# Nanobody mutations at the interface with a SinR family protein

Target, a SinR family protein (possibly a single domain): MNTILIGYDLNKKGQNYETLISEIKKLGTWWHCLDSTWLIKSNATPVSILEKLKQFIDSNDELFITQIYNNSAWIGFNKECSDWLRQNL

Starting nanobody binder, numbered sequentially along the chain: EVKLVESGGGLVQPGGSLRLSCAASGSTSSIYDMGWYRQTPGKQRDLVADIDRSGSTIYGDSVKGRFTISRDNTKNTVYLQMNSLKPEDTAVYYCYGYKRGAPQYWGQGTQVTVSS

Folding the sequences together gives this model.
Amino acid sequence: MNTILIGYDLNKKGQNYETLISEIKKLGTWWHCLDSTWLIKSNATPVSILEKLKQFIDSNDELFITQIYNNSAWIGFNKECSDWLRQNL
Amino acid sequence: EVKLVESGGGLVQPGGSLRLSCAASGSTSSIYDMGWYRQTPGKQRDLVADIDRSGSTIYGDSVKGRFTISRDNTKNTVYLQMNSLKPEDTAVYYCYGYKRGAPQYWGQGTQVTVSS
Repeated sequence: MNTILIGYDLNKKGQNYETLISEIKKLGTWWHCLDSTWLIKSNATPVSILEKLKQFIDSNDELFITQIYNNSAWIGFNKECSDWLRQNL
Repeated sequence: EVKLVESGGGLVQPGGSLRLSCAASGSTSSIYDMGWYRQTPGKQRDLVADIDRSGSTIYGDSVKGRFTISRDNTKNTVYLQMNSLKPEDTAVYYCYGYKRGAPQYWGQGTQVTVSS
């Protein structure tokens, strides 16, 4: 089970945003301790996730998807968010 | 910190119904989303249903039309009405909650078994 980062900038708020979030929640269990970034647990590839999610964004929106690993660093999160990262990266 | 306790699981025949409940306690102010995932052995947890504070719902494709999620914000409780149950609905059902700035909080799970 891999940890996948999904980051986005949505330039026209509200239009496709609710549908995009719904589809992200369907990908697996998730971590959402940042406003525009989700970490999910999934065996799907970043390319396959992009193909699914791109249907729900506009041409002005940005979407970045990558697998992440234990070579990571973070600061400023509460204990619960940090513990999740320690256990899942 | 949020504690979630599920109830209502059990054994039911195909075509039957069950109603699950999940009560949240602890630091429950600002719980934004609540809902249910389910897990069969060897698989990851899959979304069953999600409901936000406004009452907006999301359903997994395999349960849409048969399951109904509802929420009582005054009791910090979420309910899952499961109708027309099938053997493939057999799983451990986990309640979850989400507060902004936290990972998903999980209950201990309740077993639902659909068998004749």

All structures were predicted, and every binding outcome was computed from those models rather than measured.

## The CDR2 and CDR3 contact patches

The first mutant combined Y to L at position 59 with Y to L at position 98, and these substitutions were predicted to reduce affinity for the target sharply. In the parent sequence, Y59 of CDR2 only grazed target K26, whereas Y98 of CDR3 lay against target W30 and H32 and hydrogen-bonded to both the backbone and the side chain of H32. The mutant could not be placed reliably on the target. Leucine has neither an aromatic face nor a hydroxyl, which made position 98 the likelier cause, although the two mutations were not separated.

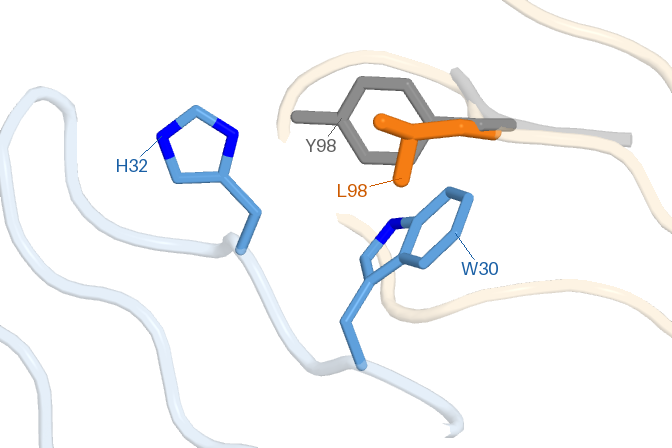
Y to L at binder position 98 beside target W30 and H32, with the old side chain in gray, the new one in orange and target residues in blue. These views use one predicted model apiece and draw its polar contacts as dashes; some don't hold up in repeat predictions, and the text doesn't count them.

The variant with A to Y at position 102 showed better predicted binding. The alanine, in CDR3, had made only marginal contact with target H32, C33, E80 and C81. The tyrosine rested against target N78 and E80, suggesting that its ring covered surface that a methyl group could hardly reach. This mutant became the parent sequence.

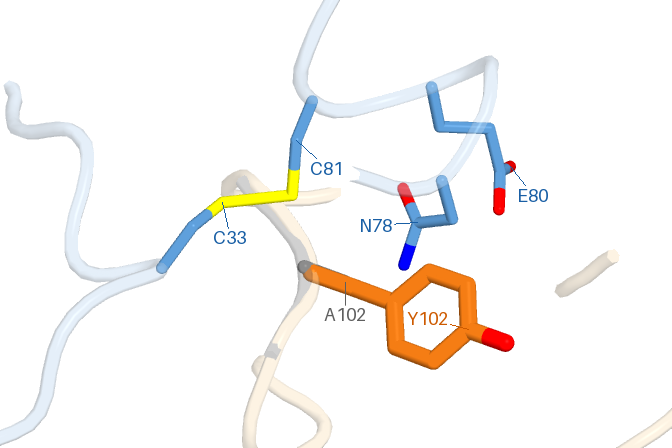
A to Y at binder position 102, with target C33, N78, E80 and C81.

For D to Y at position 50, modelled target affinity was far lower than that of the parent sequence. D50 of CDR2 had formed a salt bridge with target K25, a lysine also paired with binder D33. With tyrosine there, no dependable binding arrangement emerged. The mutation removed a negative charge and added a bulky ring, either of which could have disturbed the site around the lysine.

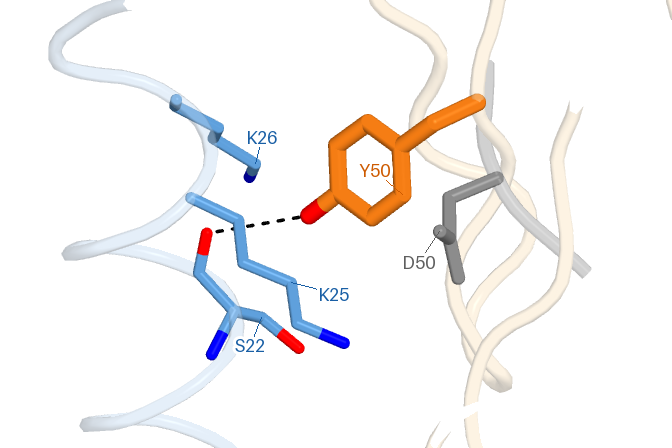
D to Y at binder position 50, with target S22, K25 and K26.

The Q to Y substitution at position 104 was predicted to weaken binding greatly. Q104 of CDR3 had both leaned on target W30 and hydrogen-bonded to its backbone, and the mutant yielded no trustworthy complex. A slender, flexible side chain ending in an amide can do both jobs at once, whereas a rigid phenol probably could not reproduce that geometry.

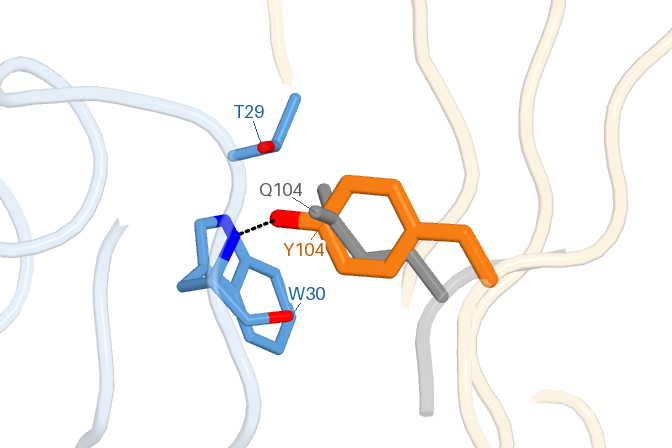
Q to Y at binder position 104, with target T29 and W30.

The variant with Y to G at position 98 showed much poorer computed binding. Glycine left no side chain to cover target W30 and H32 or to make the tyrosine's hydrogen bonds, and the nanobody's position on the target became uncertain. As a single mutation, it showed that the modelled interface depended on this side chain, though added backbone flexibility may also have mattered.

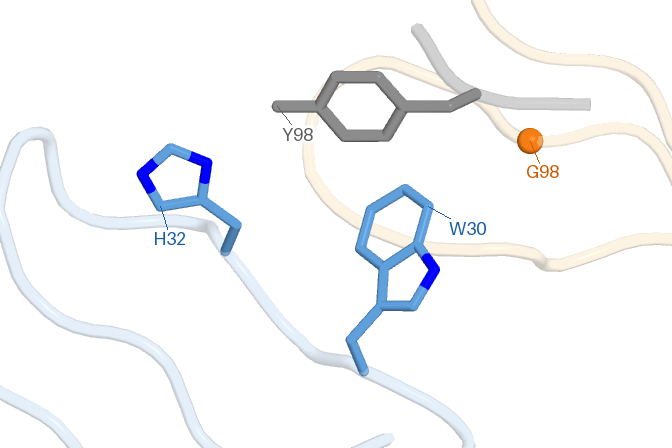
Y to G at binder position 98, with target W30 and H32.

With D to S at position 50 and Y to W at position 102, predicted affinity was lower than that of the parent sequence. S50 gave up the salt bridge to target K25 and found no lasting contact in its place. W102 lay against target N78 and E80 as the tyrosine had, but binder Y105 lost its hydrogen bond and packing with E80. The missing charge was a plausible cause, yet an effect of the larger ring on its neighbors could not be excluded.

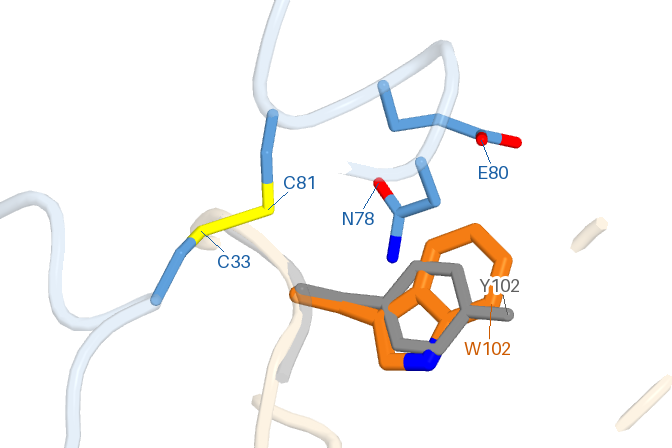
Y to W at binder position 102, with target C33, N78, E80 and C81.

The D to N substitution at position 50 reduced modelled affinity for the target. The salt bridge to target K25 dwindled to a glancing contact. In addition, binder L47 came away from K25 and binder Y96 from target W30, while binder Y37 gained a hydrogen bond to the backbone of target G28. Because asparagine is nearly the same size as aspartate but neutral, the result pointed to the charge itself as important.

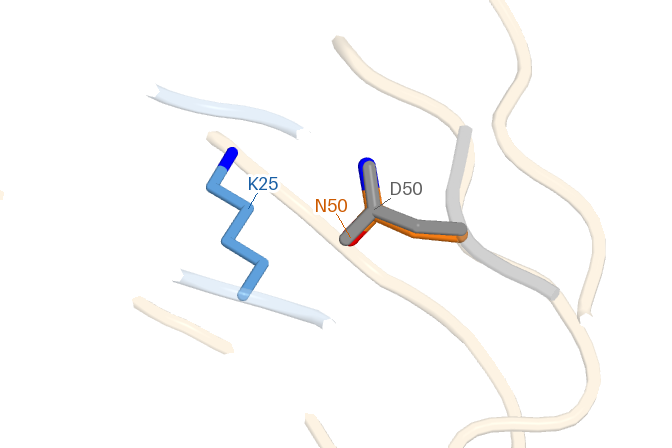
D to N at binder position 50, with target K25.

## CDR3 along target W30, H32 and E80

The variant with Y to R at position 105 showed essentially unchanged predicted binding. Y105 had packed against target E80 and hydrogen-bonded to it, and R105 formed a salt bridge with the same glutamate. The two ways of engaging the carboxylate appeared to be of similar value, perhaps because the cost of stripping water from the charges offset their attraction. The parent sequence kept its tyrosine.

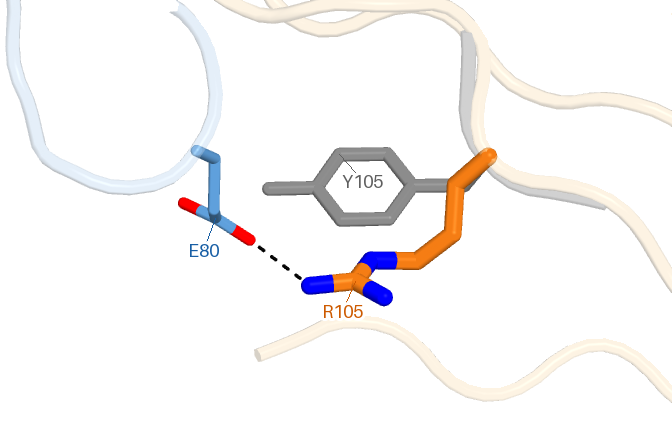
Y to R at binder position 105, with target E80.

For Q to K at position 104, computed affinity fell far below that of the parent sequence. No credible complex was obtained to replace the one in which Q104 packed on target W30 and bonded to its backbone. Lysine is flexible like glutamine, but ends in a positive charge instead of a neutral amide. Together with the tyrosine mutant, this suggested that the site required the amide's particular reach and hydrogen bonding.

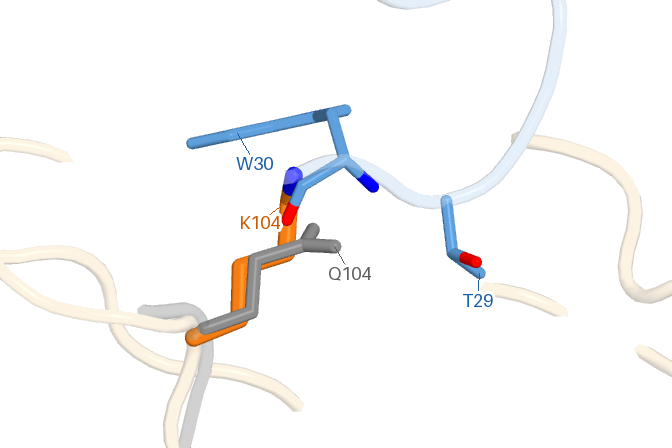
Q to K at binder position 104, overlaid on the parent sequence's pose, with target T29 and W30.

The substitutions Y to R at position 59 and Y to L at position 98 were together predicted to reduce affinity severely. The mutant had no well-defined placement, so neither the slight touch of Y59 on target K26 nor the hold of Y98 on target W30 and H32 had a clear successor. Both leucine-98 mutants thus behaved like the glycine mutant. This again implicated the loss of the ring, without establishing what position 59 tolerated.

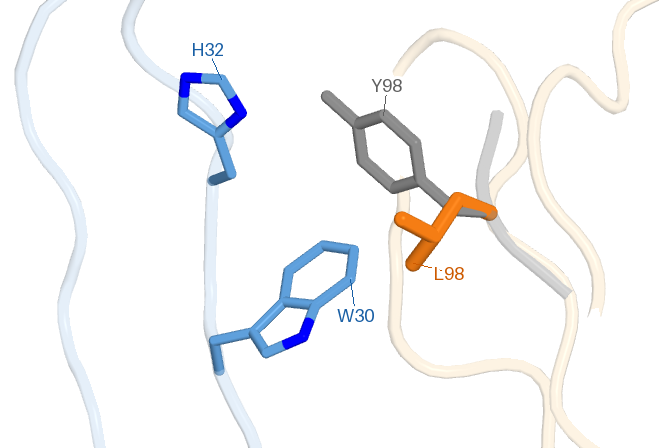
Y to L at binder position 98, overlaid on the parent sequence's pose, with target W30 and H32.

The variant with I to V at position 58 and Y to A at position 102 showed much poorer modelled binding. V58 in CDR2 kept the isoleucine's contact with target S22 and also reached K26, and binder Y37 gained a hydrogen bond to the backbone of target G28. A102 gave up the packing on target N78 and E80, returning to faint contacts with H32, C33, E80 and C81. Undoing the earlier gain probably explained part of the decline, but the valine may have contributed too.

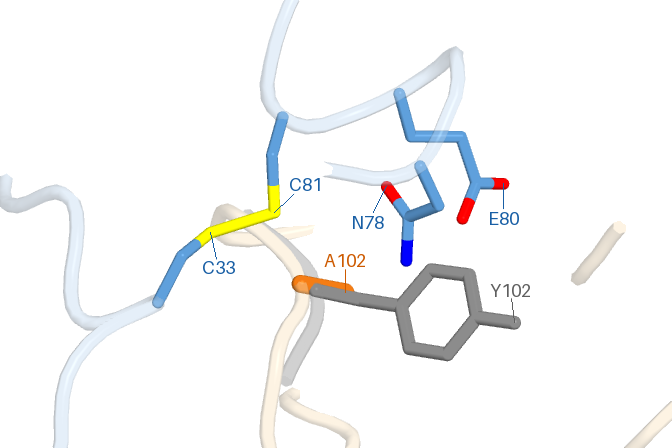
Y to A at binder position 102, with target C33, N78, E80 and C81.

With Y to L at position 96 and P to D at position 103, predicted affinity was far lower than that of the parent sequence. Y96 had lain against target W30, and P103 against target E80, C81 and W84. The mutant could not be positioned with any certainty. Aspartate would put a negative charge beside E80 and a largely nonpolar patch, and would lack proline's restraint on the loop. Leucine would also remove an aromatic partner of W30, so neither mutation could be singled out.

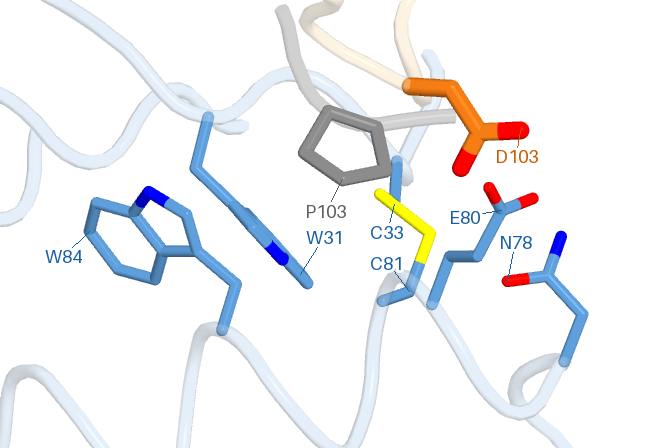
P to D at binder position 103, overlaid on the parent sequence's pose, with target W31, C33, N78, E80, C81 and W84.

The substitutions Y to H at position 98 and G to S at position 101 caused a large drop in computed affinity. H98 still packed on target W30 but lost the tyrosine's packing and hydrogen bonds with H32. S101 preserved the glycine's backbone hydrogen bond to target N78. Binder Y105 disengaged from target E80, while binder Y37 picked up the backbone of target G28. The smaller ring may have been unable to span W30 and H32, although serine could also have shifted the loop.

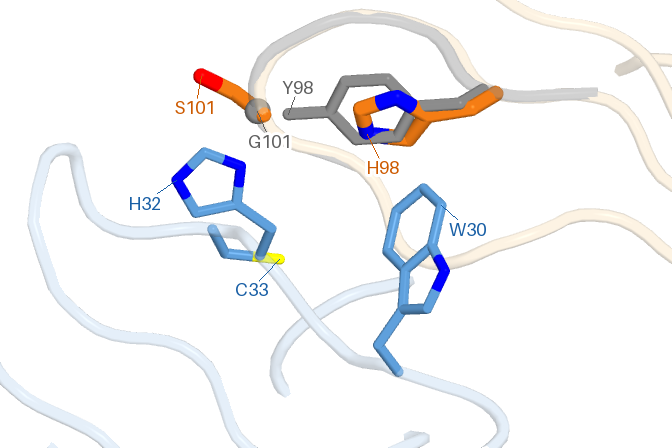
G to S at binder position 101 and Y to H at position 98, with target W30, H32 and C33.

## CDR1, CDR2 and the target surface from S22 to H32

The variant with Y to I at position 32 and I to S at position 58 showed better predicted binding. Binder position 32, in CDR1, had no persistent target contact with either residue. At position 58, nonpolar packing against target S22 gave way to a hydrogen bond with it. A small hydroxyl side chain plausibly suited this polar partner, but an indirect benefit from I32 remained possible. Both mutations were carried forward in the new parent sequence.

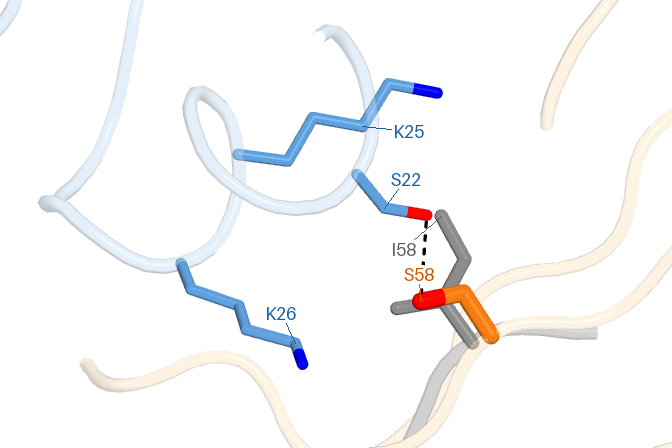
I to S at binder position 58, with target S22, K25 and K26.

For Y to W at position 98, modelled affinity was similar to that of the parent sequence. In this background Y98 packed on target W30 and H32 and hydrogen-bonded to the H32 backbone. Tryptophan lost that bond but kept both packing contacts. Set beside the glycine, leucine and histidine mutants, this suggested that a large aromatic surface covering both residues mattered more than the hydroxyl. Tyrosine was retained.

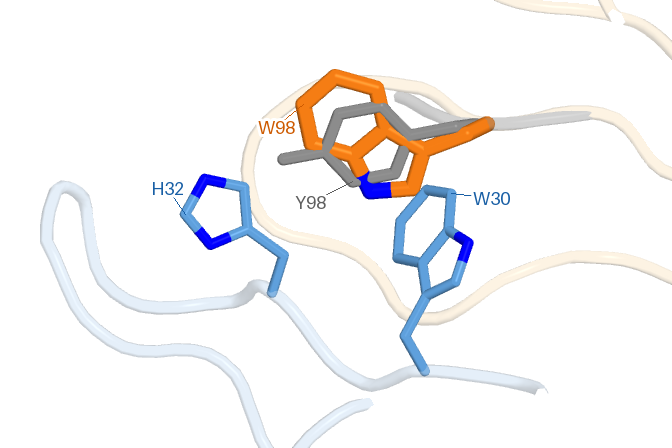
Y to W at binder position 98, with target W30 and H32.

The substitutions D to V at position 50 and Y to F at position 59 were predicted to reduce affinity markedly. V50 had no stable contact in place of the salt bridge to target K25, while F59 brushed target K26 much as the tyrosine had. Binder Y96 left target W30, and binder Y98 lost its packing and hydrogen bond with target H32. New contacts from binder Q44 to the target N43 backbone and from binder P103 to target W31 evidently did not compensate. Loss of the charge was the more likely cause, given the earlier mutants at position 50.

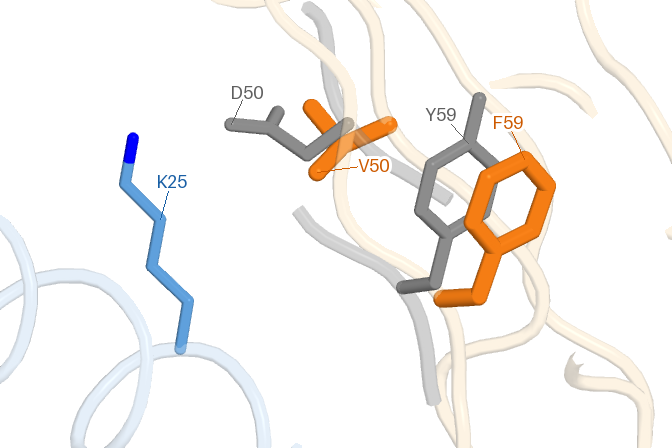
D to V at binder position 50 and Y to F at position 59, with target K25.

The variant with R to T at position 53 showed about the same computed binding. Neither residue at this CDR2 position made a sustained contact with the target, consistent with a side chain lying outside the interface. The mutation was not carried forward.

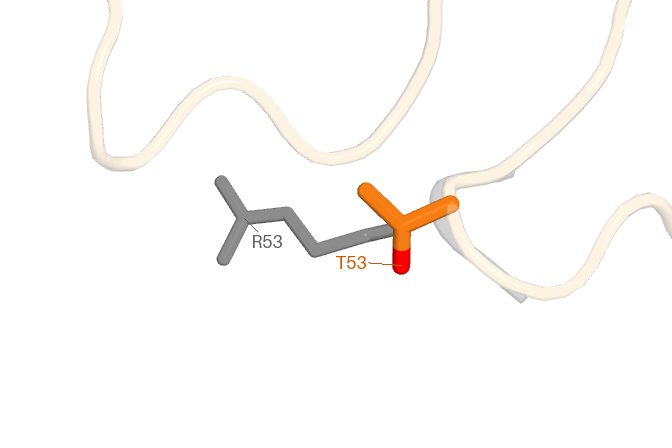
R to T at binder position 53, with no target residue near enough to be drawn.

With D to L at position 50 and Y to S at position 96, predicted affinity was far lower than that of the parent sequence. L50 packed against target K25 but could not pair with its charge, and S96 no longer reached target W30. Framework contacts were also lost: the hydrogen bond from binder Y37 to the K25 backbone, the packing of binder R45 on target T29, and the salt bridge from binder D61 to target K26. Weakening the K25 and W30 sites together may have loosened this whole face, though the share of each mutation was unresolved.

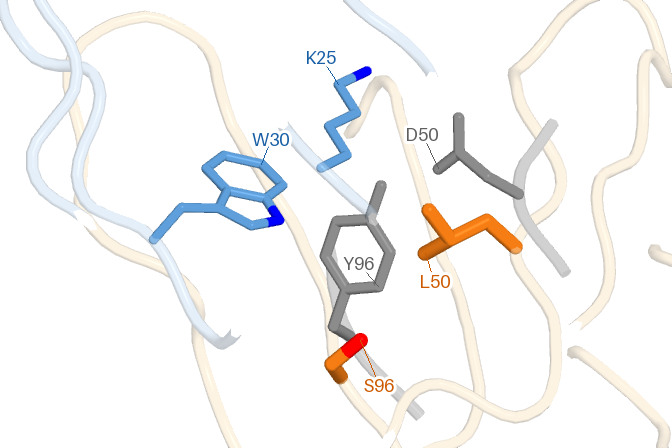
D to L at binder position 50 and Y to S at position 96, with target K25 and W30.

## The overall interface

The best design carried Y to I at position 32, I to S at position 58 and A to Y at position 102. It was predicted to bind far better than the starting nanobody, and its modelled interface was of moderate confidence.

Its sequence was: EVKLVESGGGLVQPGGSLRLSCAASGSTSSIIDMGWYRQTPGKQRDLVADIDRSGSTSYGDSVKGRFTISRDNTKNTVYLQMNSLKPEDTAVYYCYGYKRGYPQYWGQGTQVTVSS

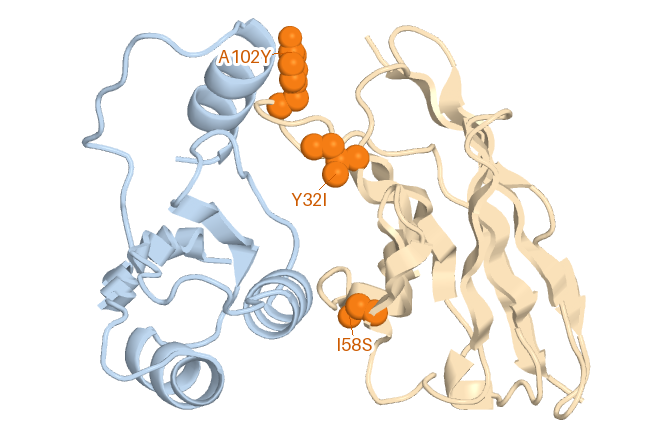
The whole final complex, with the target in pale blue, the binder in pale orange and side chains that differ from the start as orange spheres.

Against this target, the predictions favored acidic partners for the helical lysines, with binder D33 and D50 on target K25 and binder D61 on target K26. Every mutant lacking D50 was predicted to bind less well, including the one with the closely similar asparagine. Nearby, a serine at binder position 58 that hydrogen-bonded to target S22 was favored, although it was tested only alongside I32. Binder D52 lay close to the like charge of target E18, a possible liability that was never probed.

At target W30 and H32, the models favored a large aromatic residue at binder position 98, either tyrosine or tryptophan, and glutamine at position 104. Binder Y96 also packed on W30, while framework residues Y37, R45 and W106 lay against target T29. Around target N78, E80, C81 and W84, the preferred arrangement had tyrosine at binder position 102, proline at 103, and tyrosine or arginine at 105. Support for Y96 and P103 came only from their contacts and from double mutants.

The changes that the predictions disfavored were neutralizing position 50, shrinking or removing the ring at 98, replacing the amide at 104 with a ring or a positive charge, and returning 102 to alanine.